Biochemist: The target is a bacterial copper-sensing transcriptional repressor of the CsoR family.

Target sequence: MRFTKEIDRLKRVEGQARGVIRMMEDERYCVDILQQISAMEAALRATRTRVLAIHAQACVAEAIESGDKEAQRVKFAELAELFGKMGH

Starting minibinder sequence: SITREEVKRRLEEAIEADQETRIRMIEEAGREAAEEGLPEAVALAQTLKQISEGSDDPEMREHMLEMVREL

Backbone model:
Amino acid sequence: MRFTKEIDRLKRVEGQARGVIRMMEDERYCVDILQQISAMEAALRATRTRVLAIHAQACVAEAIESGDKEAQRVKFAELAELFGKMGH
Amino acid sequence: SITREEVKRRLEEAIEADQETRIRMIEEAGREAAEEGLPEAVALAQTLKQISEGSDDPEMREHMLEMVREL
Repeated sequence: MRFTKEIDRLKRVEGQARGVIRMMEDERYCVDILQQISAMEAALRATRTRVLAIHAQACVAEAIESGDKEAQRVKFAELAELFGKMGH
Repeated sequence: SITREEVKRRLEEAIEADQETRIRMIEEAGREAAEEGLPEAVALAQTLKQISEGSDDPEMREHMLEMVREL
């Protein structure tokens, strides 16, 4: 399966989210809740970056193998846009 | 410690070099980005290395520069 590691990481975030819900229901100290939310954000950023890297690898391989300069230009412009979106 | 802007600058410099030198510079910038916890820069460096290894077409320089500028 192509995304085995990324799915596992996302499943961990899913468990973290359920844990945060319980912390809120138990009225735990907000700083502890915020710390867990920050951990979830970091995990999601890592997952997003891995998915982009996987897509970029396939995209470059296909573009180079095709030998079609117009197809290459289109795919690389798309990748540039995706990298720009990650910078925000 | 190295910043995202410094990695960006080093990747721009790498793209101006010949293919062999460019690949070495990209690998170095990527390792430094990984050490500093800059996952987006690592992903970009990996992409640029793959392009450089698969093609030495001069038109690729502009495509690679566009990607770095968007980082």

Structural biologist: All structures and outcomes here are computed predictions, untested by experiment.

Biochemist: Binder E40, on helix 3, forms salt bridges with target R45 and R48 and rests against M86. Does E40R reduce the binder's affinity for the target?

Structural biologist: Yes, predicted affinity falls sharply, and no reliable binding pose emerges. Reversing the charge probably turns attraction to the two arginines into repulsion. The starting design remains our template, the best design so far.

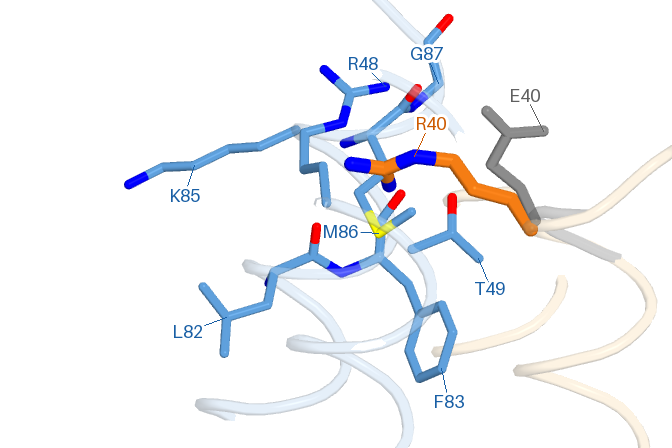
E40R overlaid on the template's pose near target R48 and M86, with the old side chain gray, the new one orange and target residues blue. Only one of the repeated predictions is pictured each time, with dashes for its possible hydrogen bonds; some don't hold up in repeat predictions, and the text doesn't count them.

Biochemist: Further along helix 3, T47 lies against target F83. Would T47L make the binder better?

Structural biologist: Probably not; it looks far worse, and the prediction cannot place the binder with confidence. Leucine usually suits an aromatic neighbour, but it reaches further than threonine and may not fit here.

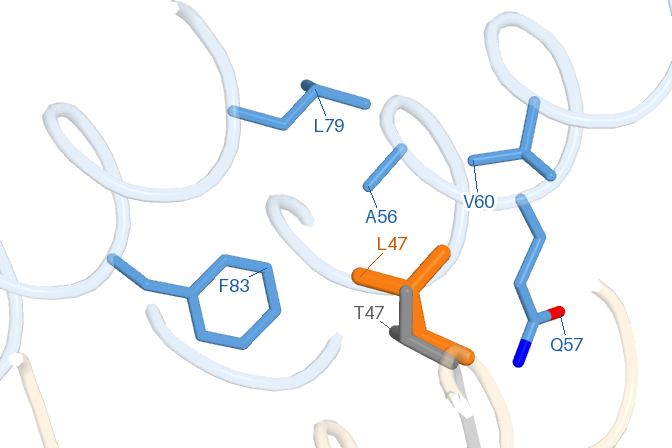
T47L beside target A56, V60 and F83.

Biochemist: Binder A43 only grazes target T49, A53 and F83. Tell me whether the A43W variant gains or loses affinity.

Structural biologist: It loses a great deal of predicted affinity, and its position becomes uncertain. Light contact need not mean spare room: tryptophan's bulky rings could hold helix 3 away from the target.

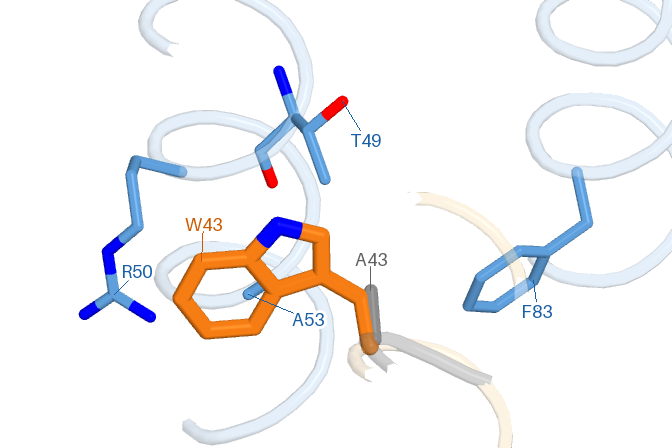
A43W overlaid on the template's pose, near target T49, A53 and F83.

Biochemist: On helix 4, binder M60 leans on target F76. Explain what M60I does to binding.

Structural biologist: It is predicted to impair binding severely, leaving no dependable pose. Both residues are hydrophobic, so shape is the likely issue. Methionine can bend around an aromatic ring, whereas isoleucine is shorter and branches next to the backbone.

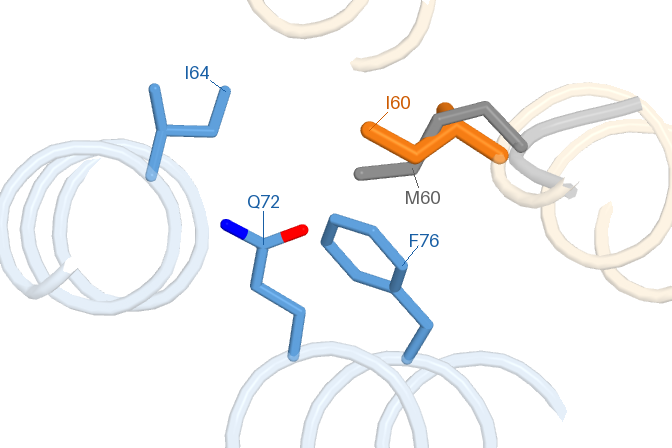
M60I with target I64, Q72 and F76.

Biochemist: Binder E40 pairs with target R45 and R48, while binder I51 nestles against target V60 and F76. How is the thermodynamic favourability of binding affected by E40Q/I51Y?

Structural biologist: It goes down in the prediction, and the arrangement is too uncertain to read contacts from. Glutamine lacks the charge for salt bridges, and tyrosine may crowd a hydrophobic patch, but this variant cannot separate the two effects.

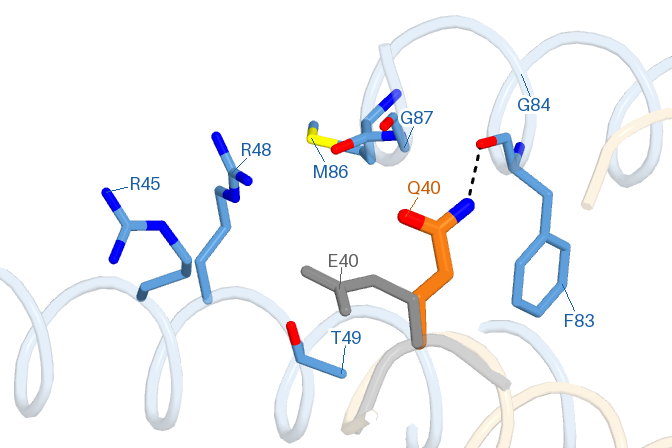
E40Q, one of the paired mutations, near target R45, R48 and M86.

Biochemist: Binder M67, on helix 4, touches target F76, L79 and A80. Does M67L reduce affinity?

Structural biologist: No, predicted affinity increases. L67 keeps target L79 and A80 and trades F76 for F83, which binder E70 now also touches. Leucine favours helices and is less flexible than methionine, so it may settle into this hydrophobic patch at less cost. This variant becomes the template.

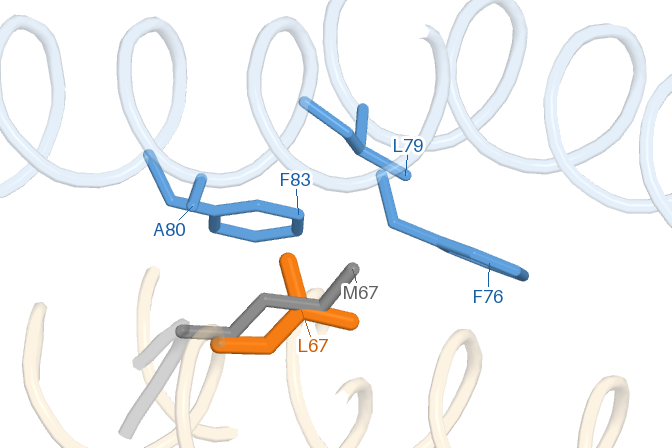
M67L among target F76, L79, A80 and F83.

Biochemist: Binder P39, on helix 3, sits against target R45 and T49, and the binder's loop residue D57 just brushes target K69 in this template. Would P39I/D57Q make the binder better?

Structural biologist: Probably, yes; predicted binding improves. I39 keeps proline's partners and adds target A46, while binder Q57 makes no lasting contact and binder A43 loses its contact with target F83. The broader packing by isoleucine is a plausible cause, though neither mutation is isolated. Both carry forward.

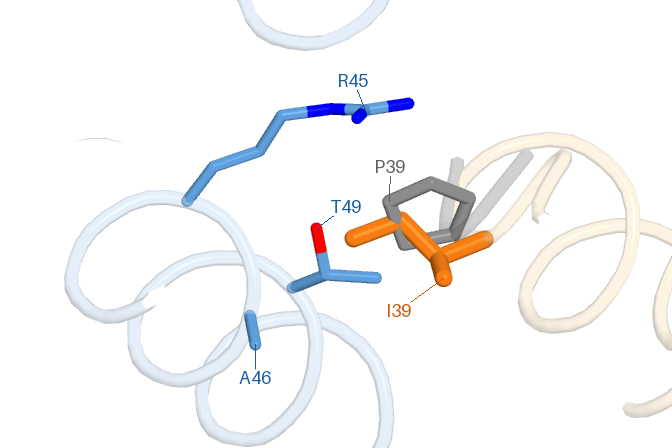
P39I against target R45, A46 and T49.

Biochemist: Late in helix 4, binder E70 contacts target A80, F83 and G84. Tell me whether E70A gains or loses affinity.

Structural biologist: It gains predicted affinity. A70 touches only target A80, but the backbone of binder G37 now hydrogen-bonds to target R45, and binder E40 picks up contact with target M86. Removing a charge with no partner from a largely nonpolar surface may let the binder seat better. E70A joins the template.

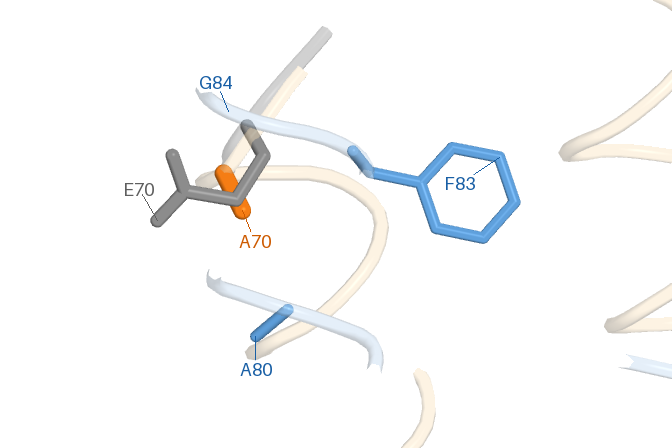
E70A facing target A80, F83 and G84.

Biochemist: Binder I39 covers target R45, A46 and T49. Explain what I39E does to binding.

Structural biologist: It impairs modelled binding. E39 retains only target A46 and forms no salt bridge with R45. The hydrogen bond from binder G37 disappears, and binder R4 ends up near the like charge of target R45. Despite the neighbouring arginine, this position seems to favour nonpolar packing, so I39 stays.

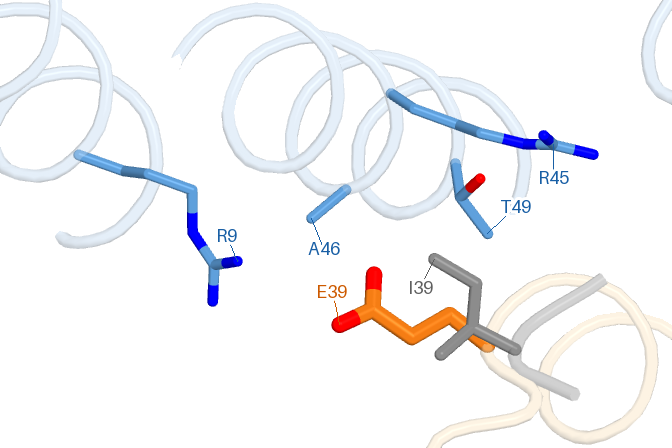
I39E near target R45, A46 and T49.

Biochemist: Binder I51 rests on target V60 and F76. How does I51F affect the thermodynamic favourability of binding?

Structural biologist: It is predicted to go down. F51 touches the same residues, so the contacts don't explain the loss. An aromatic ring may simply fit less well than isoleucine, which would be consistent with the earlier variant containing I51Y.

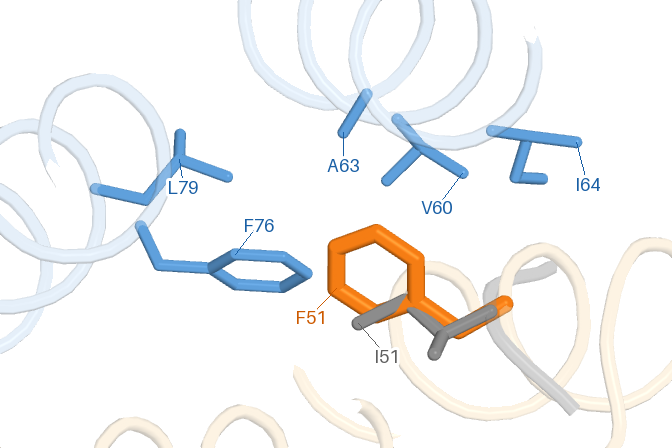
I51F beside target V60, I64 and F76.

Biochemist: In the current template, binder T47 only skims target A56, V60 and F83. Does T47Y reduce affinity?

Structural biologist: Yes, expected affinity drops steeply, with no convincing bound arrangement. Since leucine also fares badly here, I infer that helix 3 passes too close to the target to accommodate a large side chain.

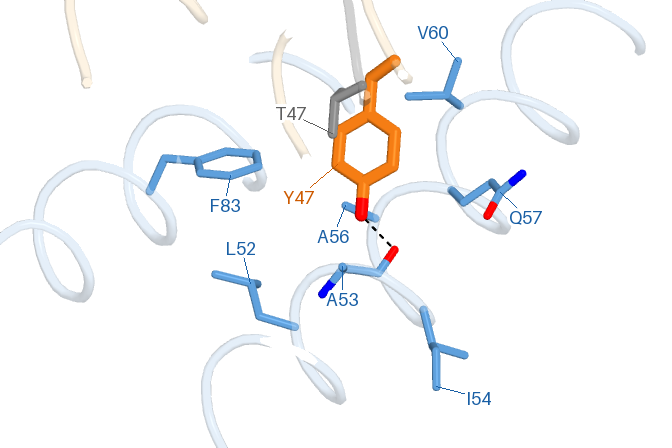
T47Y among target A53, A56, V60 and F83.

Biochemist: Binder A70 meets target A80. Would A70L make the binder better?

Structural biologist: Probably not; the prediction looks far worse. L70 adds contact with target G84, but hydrogen bonds are lost between binder R4 and the target's G87 backbone, and between binder G37 and target R45. Alanine outperforms both glutamate and leucine, suggesting that small size matters here beyond the removal of charge.

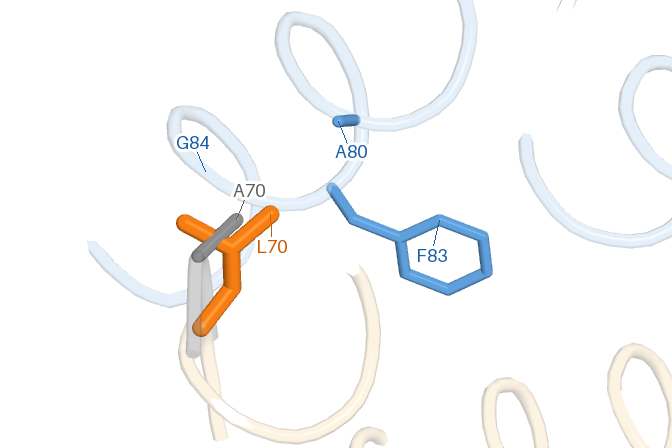
A70L next to target A80, F83 and G84.

Biochemist: Take that bond from binder R4, on helix 1, to the backbone of target G87. Tell me whether R4K gains or loses affinity.

Structural biologist: Neither; predicted affinity is about the same. Lysine keeps the positive charge but has no persistent contact with the target, so the hydrogen bond probably contributes little. The template keeps R4.

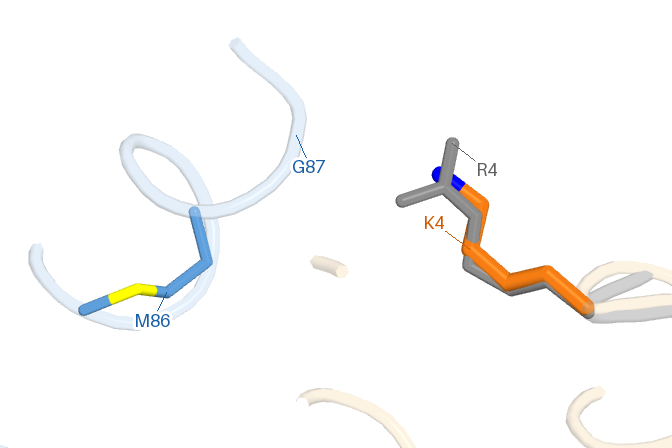
R4K near target M86 and G87.

Biochemist: Binder I39 contacts target R45, A46 and T49, and binder L67 lies on target L79 and A80. Explain what I39K/L67G does to binding.

Structural biologist: It greatly impairs predicted binding, and the binder finds no trustworthy position. Lysine could repel target R45, while glycine removes a hydrophobic side chain and may loosen helix 4. Either or both could be responsible.

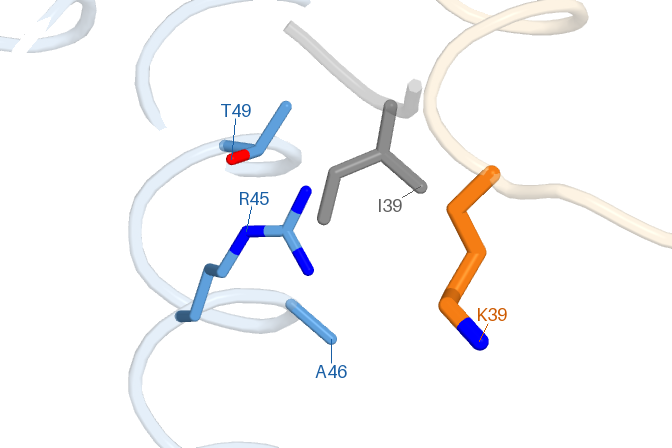
I39K overlaid on the template's pose beside target R45, A46 and T49.

Biochemist: Binder R4 bonds to the target's G87 backbone, and binder E40 bridges target R45 and R48 while touching M86. How is the thermodynamic favourability of binding affected by R4Y/E40D?

Structural biologist: Computed favourability goes down a long way. Y4 has no stable target contact. D40 keeps target R48 and M86 and hydrogen-bonds to T49, but target R45 loses both its salt bridge and its bond to binder G37. Aspartate may be too short to engage both arginines, although the tyrosine could also contribute to the decline.

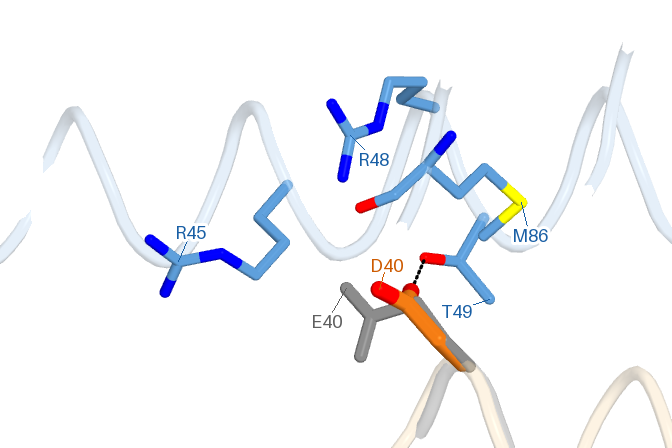
E40D with target R45, R48, T49 and M86.

Biochemist: Given binder E40's salt bridges to target R45 and R48 and its contact with M86, does E40Q alone reduce affinity?

Structural biologist: Yes, predicted affinity decreases greatly. Q40 touches target M86 and G87 and hydrogen-bonds to the backbone of F83, but both salt bridges vanish, along with binder G37's bond to target R45. Glutamine is nearly the size of glutamate, so the negative charge appears to be what matters, in keeping with E40R.

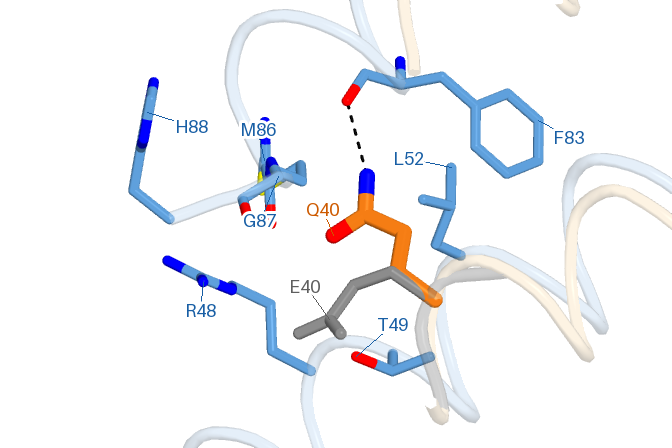
E40Q near target R48, F83, M86 and G87.

Biochemist: Which design comes out best overall?

Structural biologist: The template carrying P39I/D57Q/M67L/E70A. It is predicted to bind far better than the starting design, and its interface is modelled with confidence.

Final sequence: SITREEVKRRLEEAIEADQETRIRMIEEAGREAAEEGLIEAVALAQTLKQISEGSDQPEMREHMLELVRAL

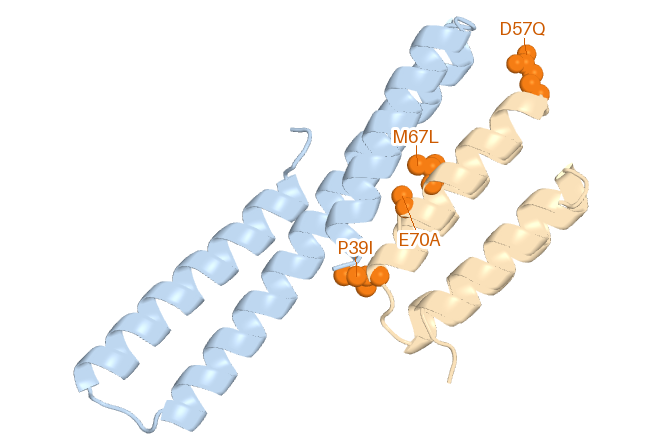
The final complex, with the target pale blue, the binder pale orange and side chains that differ from the start as orange spheres.

Biochemist: So what does this target want from a binder?

Structural biologist: The predictions favour a charged anchor beside closely fitted hydrophobic packing. The anchor is glutamate at binder position 40, whose charge, and probably length, suit target R45 and R48. Next door, position 39 does better with isoleucine than glutamate, lying across target R45, A46 and T49.

Binder helices 3 and 4 supply the packing. The preferred residues are isoleucine at 51 against target V60 and F76, methionine at 60 against target F76, and leucine at 67 against target L79 and A80. Binder L44, Q50 and H63 also line the interface, but no variant probes them.

The predictions also favour small side chains where the binder seems to approach closely: alanine at 43 and 70, and threonine at 47. They argue against adding bulk at those positions, putting an aromatic ring at 51 or isoleucine at 60, and neutralising or reversing the charge at 40.